Side-chain substitutions in a minibinder designed against a UPF0235 protein

The target was the UPF0235 protein ENQ64_17640 from a Betaproteobacteria bacterium.

Target sequence: MTGEKTDSRTRAAADLPAWVSAVAAGTELALHIQPGARRSAVLGVHAGRLKVAIQSPPVEGRANGALVEFLAAALKVPRRQIALVAGERSRDKRVELRGVDPDTVARVLAPPDGTE

Starting binder sequence: PTIDIPDPYDEDIEDFYRRARRRVRRARRRYGPDVGYIRVRYFDEDGEFINEWNAYIDENGEVVFEQ

All structures and effects on binding described here were estimated by computational prediction, and none was measured.

With the mutations Y42D and N51H, in the binder's second and third strands, interaction with the target was predicted to be disfavoured. Neither this variant nor the starting design could be placed reliably on the target, so no contacts could explain the decline. The starting design remained the parent, the best design so far and the basis for further mutation.

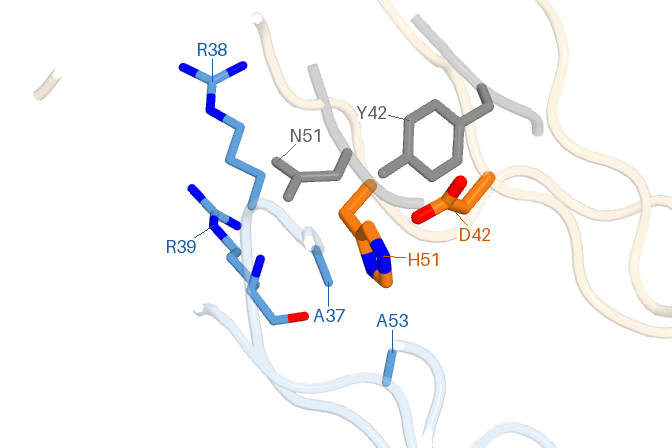
Y42D and N51H near target A37, R38, R39 and A53, with the old binder laid onto the new pose, old side chains in gray, new ones in orange and target residues in blue. Here and below, any dashes link polar atoms that lie close in one sampled model; the description keeps to bonds found in a majority of the models.

I5L, in the first strand, yielded a tighter predicted binder and was carried forward. The design now adopted a defined position on the target, although L5 itself made no consistent contact. Leucine differs from isoleucine only in where it branches, so the benefit may have arisen indirectly, through the binder's own packing.

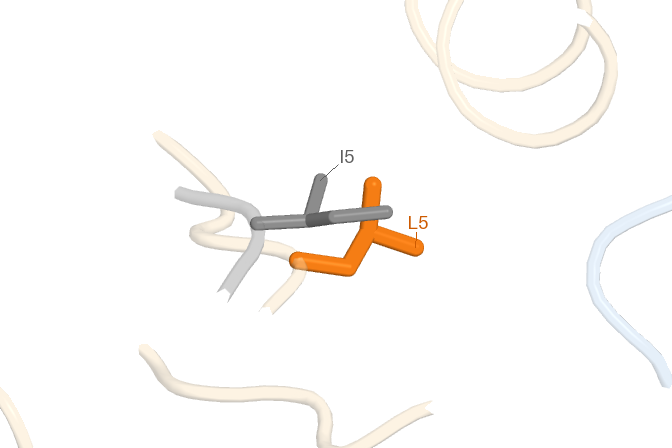
I5L, with no target residue near enough to be drawn.

Modelled with the target, the variant carrying R21L and F65G appeared to bind far more weakly and was discarded. In the parent, R21 on the binder's helix formed a salt bridge with target E60, while F65 in the fourth strand lay against target P58 and V59. The variant had no reliable binding mode. Glycine leaves no side chain to cover that nonpolar patch, but the two mutations could not be assessed separately.

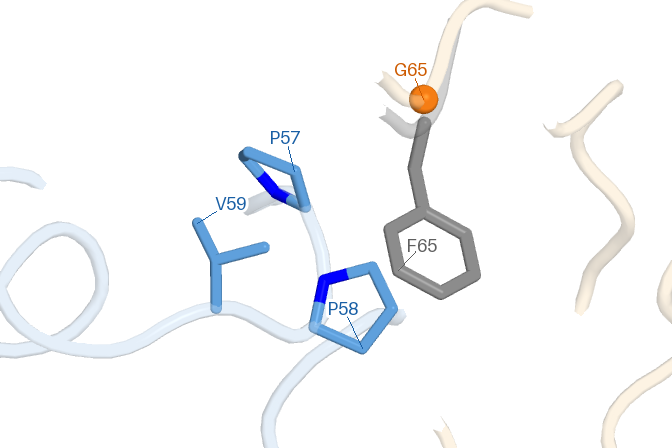
F65G beside target P57, P58 and V59, with the variant laid onto the parent's pose.

The combination of N51T and F65I was predicted to harm binding severely, and the parent was kept. Binder N51 had hydrogen-bonded to the backbone of target G36 and A37 and rested against A37 and R38. Once again, the variant could not be placed with confidence. Threonine may lack the reach of the asparagine amide, and isoleucine the broad face of phenylalanine, though either loss might have sufficed.

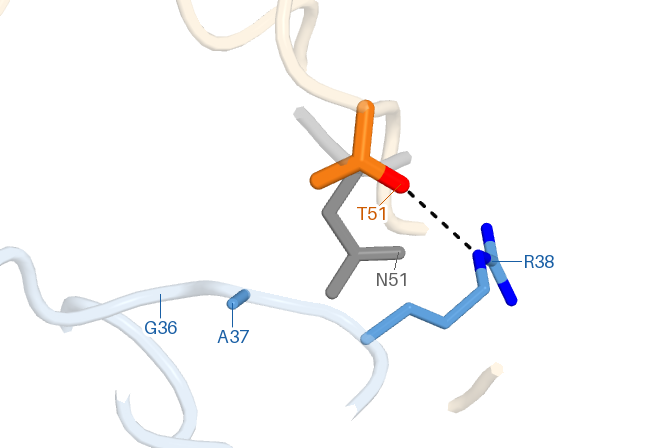
N51T beside target G36, A37 and R38.

In silico, the affinity of the P8R variant improved greatly, and it became the parent. In the loop preceding the binder's helix, P8 had only grazed target R91, whereas R8 hydrogen-bonded to it through the backbone. Binder I13 gained contact with target A63 and a backbone-to-backbone hydrogen bond with R89, and binder Y17 bonded to the backbone of target V59. The salt bridge from binder E14 to target R89 and the contact of binder W53 with target P57 were lost. Proline restricts the backbone and lacks an amide hydrogen, so its removal may have mattered more than the added charge.

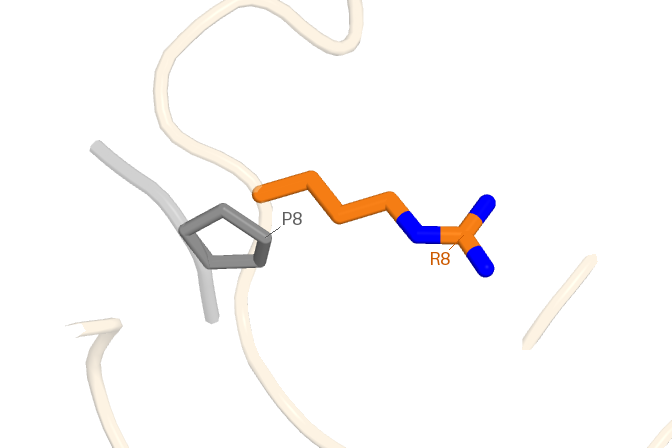
P8R, with no target residue within drawing range.

Under R21F, the modelled interaction was less favourable, and the mutation was not retained. The salt bridge to target E60 gave way to a glancing contact with P58. The ring apparently found too little nonpolar surface to compensate for losing a polar interaction.

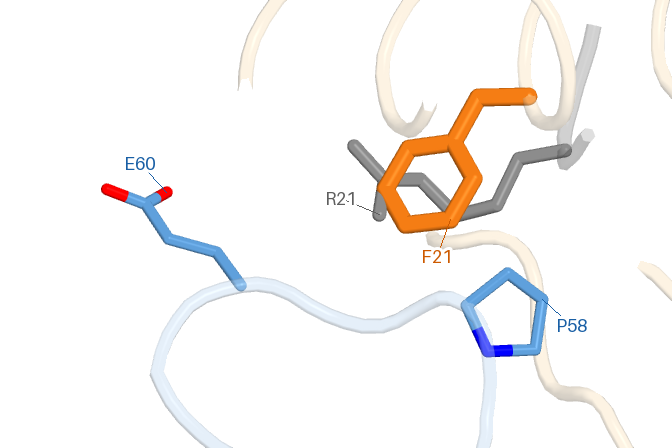
R21F with target P58 and E60.

Y9E and A20I together gave a binder predicted to be tighter, and both were carried forward. Loop residue Y9 had rested against target H32 and H46, whereas E9 hydrogen-bonded to both and formed a salt bridge with target K51, a natural match between a carboxylate and a polar, basic site. On the helix, A20 had scarcely reached target P58, but the larger I20 packed against it. Binder I13 lost its contact with target A63, and binder F16 its contact with P58. Either mutation, or both, could have supplied the gain.

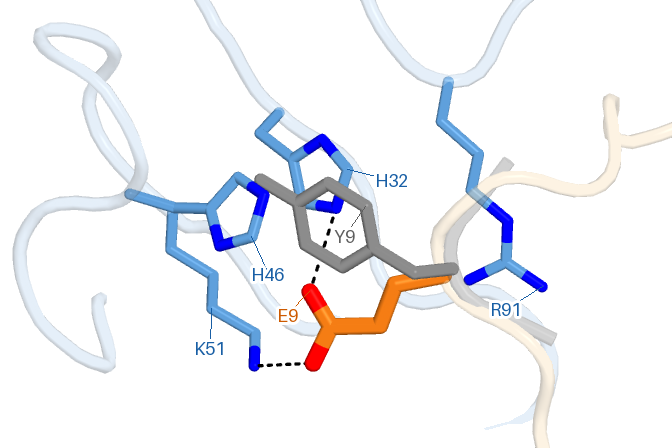
Y9E with target H32, H46, K51 and R91.

The variant combining F49D and D58N seemed, in the model, about as strong a binder as the parent, which was kept. Binder loop residue 49 exchanged packing against target R38 for a salt bridge with it, and binder Y42 gained contact with target P35. Binder position 58, in the third strand, had no stable contact in either form. An arginine can accommodate a ring or a carboxylate, and the exchange appeared roughly even.

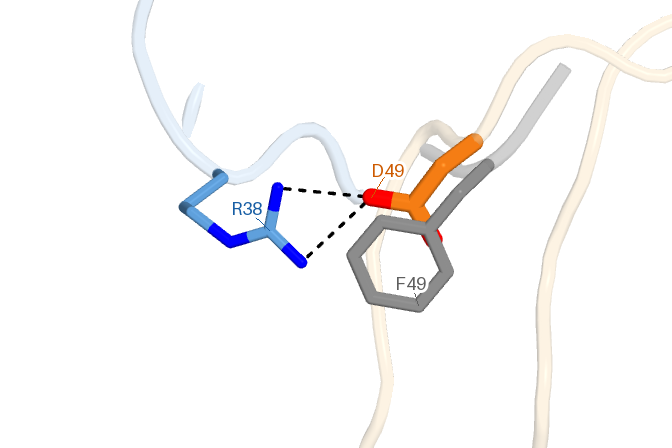
F49D beside target R38.

F49D alone made little difference to predicted binding and was not adopted. Here D49 made no lasting contact with the target, which cast doubt on the salt bridge seen previously. Binder I13 and Y42 gained packing against target P35, while binder E9 lost its hydrogen bond to target H46. The phenylalanine's contact with target R38 therefore seemed dispensable.

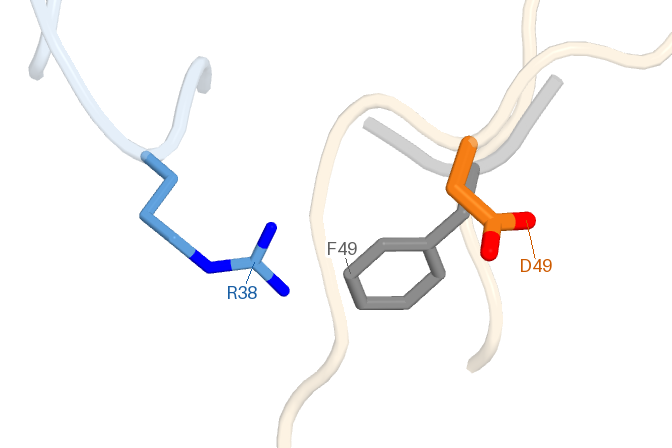
The single mutation F49D near target R38.

The computed affinity of the I20M variant declined, and isoleucine was retained. Methionine still packed against target P58, but the bonds from binder E9 to target H46 and from binder R21 to target E60 disappeared. A compact, branched side chain may have seated the helix more firmly than a long, flexible one.

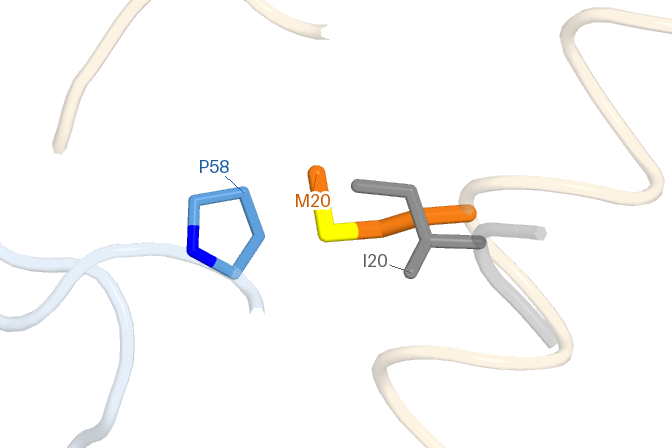
I20M against target P58.

With Y37R and F49D, interaction with the target was predicted to be essentially unaffected, and the parent stood. Binder loop position 37 did not engage the target steadily as either tyrosine or arginine. D49 again gave up the contact with target R38, and binder E9 lost its bond to target H46, suggesting that both interactions could be spared.

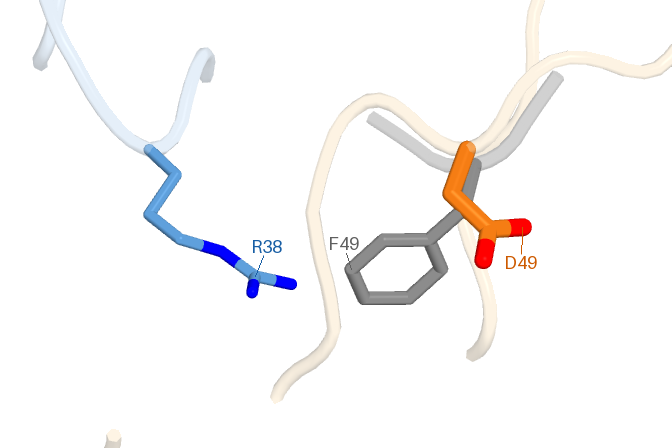
F49D, from the variant also carrying Y37R, near target R38.

W53M, in the third strand, produced a much looser predicted binder and was rejected. Tryptophan had spanned target G36 and P58, whereas methionine contacted P57 and P58, leaving G36. Binder I13 gained contact with target P35, but the hydrogen bonds from binder Y17 to target V59 and from binder E9 to target H46 were lost. The broad indole ring probably bridged two target loops in a way that a narrow chain could not.

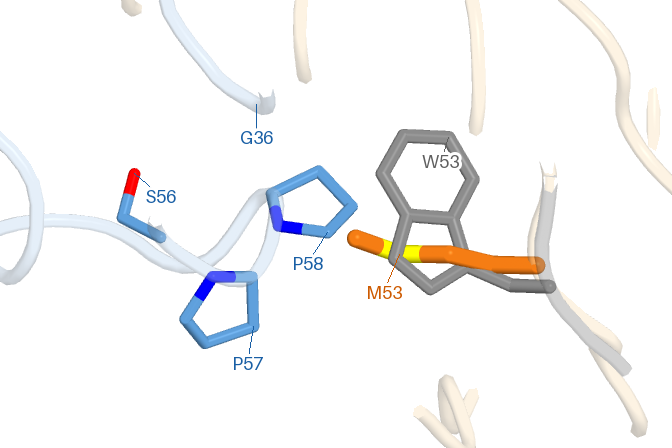
W53M among target G36, S56, P57 and P58.

Modelled on its own, D58N appeared to leave binding much as it was and was not carried forward. Neither side chain held a contact with the target, so removing the charge presumably mattered little. New packing of binder D12 against target R89 and binder I13 against target A63 brought no evident advantage.

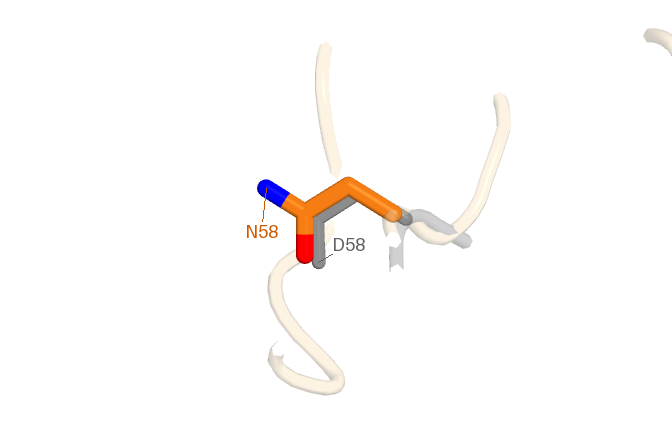
D58N, with no target residue close enough to be shown.

Y17K paired with I50L was predicted to impair binding greatly, and neither was kept. On the helix, Y17 had covered target P58, V59 and E60 and hydrogen-bonded to the V59 backbone, while lysine kept only the packing against V59. In the third strand, L50 retained contact with target Q34 but exchanged that with A37 for a backbone hydrogen bond to R38. Binder I13 lost its packing against target S90 and R91, and new contacts from binder D7, F16 and R21 did not compensate. Loss of the ring was a plausible cause, although I50L may have contributed.

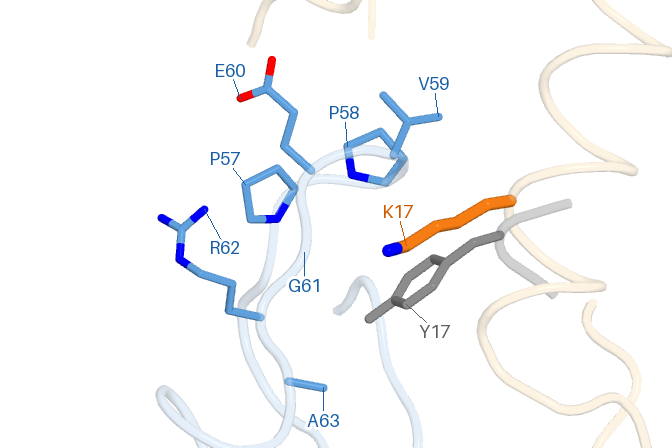
Y17K beside the target segment from P57 to A63.

In silico, the affinity of the variant with D7Q and E14D fell far below that of the parent, which was retained. In the binder's loop, the salt bridge from D7 to target R91 became a hydrogen bond and packing from Q7. On the helix, E14 had rested against target R89, close to the like charge of E60, whereas D14 formed a salt bridge with R89 and touched E60. Although binder E9 gained a backbone bond to target R91, it lost its bonds to H32, H46 and K51. Disruption of that whole network may have outweighed the new contacts, but could not be assigned to either mutation.

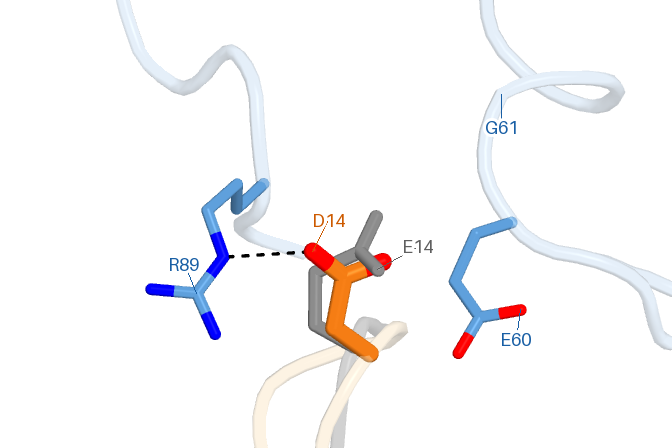
E14D with target E60, G61 and R89.

Under E14A and Y17K, the predicted interaction was strongly disfavoured, and the variant was set aside. A14 removed the like charge near target E60 but hardly reached R89, and K17 again contacted only target V59. Binder R21 left target E60 to pack against V59 and bond to its backbone, and binder E9 lost its bond to target H46. Two large declines sharing Y17K pointed to the importance of the tyrosine, although that mutation was never examined alone.

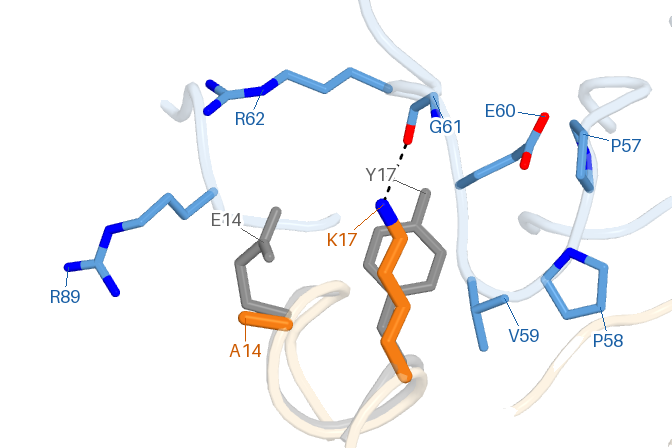
Y17K and E14A with target P57 to R62 and R89.

E9D and Y42Q, applied together, yielded a far looser predicted binder and were discarded. The shorter D9 kept the salt bridge with target K51 and touched H46, but hydrogen-bonded to neither histidine. In the second strand, Q42 preserved the tyrosine's bond to the backbone of target P35 but not its packing against G36. Binder Y17 lost its bond to target V59, while binder E14 came against target E60. Preserving charge and a hydrogen bond was apparently insufficient without the original reach or ring surface.

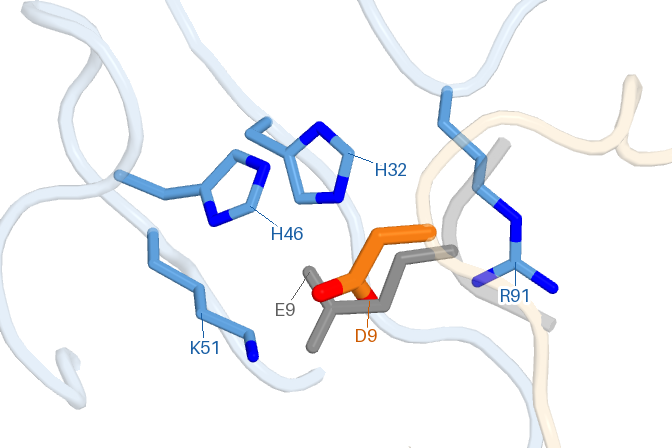
E9D with target H32, H46, K51 and R91.

The R21H variant, modelled in complex, seemed comparable to the parent as a binder and did not replace it. Histidine exchanged the salt bridge with target E60 for a hydrogen bond to the backbone of P58, and binder E14 packed against target E60. Set beside R21F, this suggested that the position benefited from a polar interaction without requiring a positive charge.

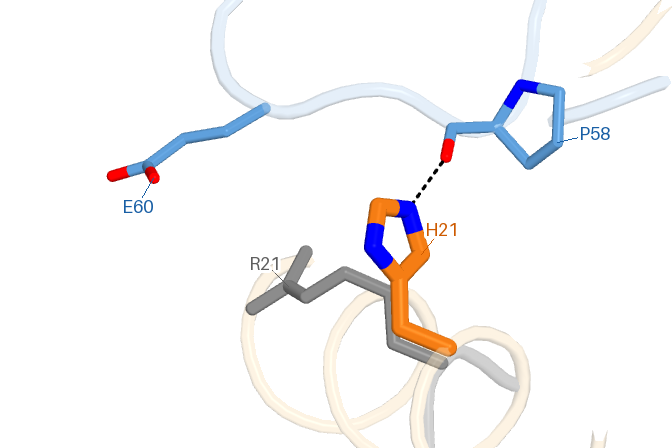
R21H with target P58 and E60.

The best design overall carried I5L, P8R, Y9E and A20I. It had a confidently modelled interface and was predicted to bind far better than the starting design.

Final binder sequence: PTIDLPDREDEDIEDFYRRIRRRVRRARRRYGPDVGYIRVRYFDEDGEFINEWNAYIDENGEVVFEQ

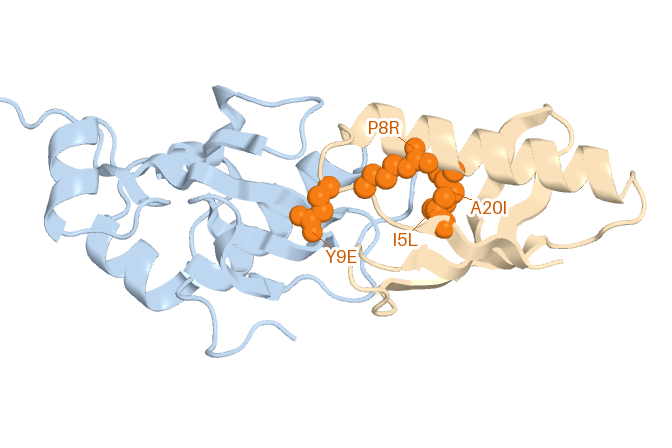
The final complex, with the target in pale blue, the binder in pale orange and side chains differing from the start as orange spheres.

The predictions favoured a binder that covered target P58 and the loop around G36 with large nonpolar side chains. Isoleucine was preferred to methionine at binder position 20, and tryptophan strongly so at 53. Binder Y17, Y42, N51 and F65 also appeared worth preserving, although they were changed only in paired mutations. Around target R89 to R91, the favoured arrangement combined backbone hydrogen bonds from binder R8, E11 and I13 with a salt bridge from D7. Glutamate at binder position 9 appeared to supply the charge and reach suited to target H32, H46 and K51, and position 21 accepted arginine or histidine. Leucine was favoured at binder position 5 despite making no steady contact, while positions 37, 49 and 58 tolerated the changes tried. The predictions argued against proline at 8, a purely nonpolar residue at 21, and replacing the central aromatic rings with smaller or more flexible side chains.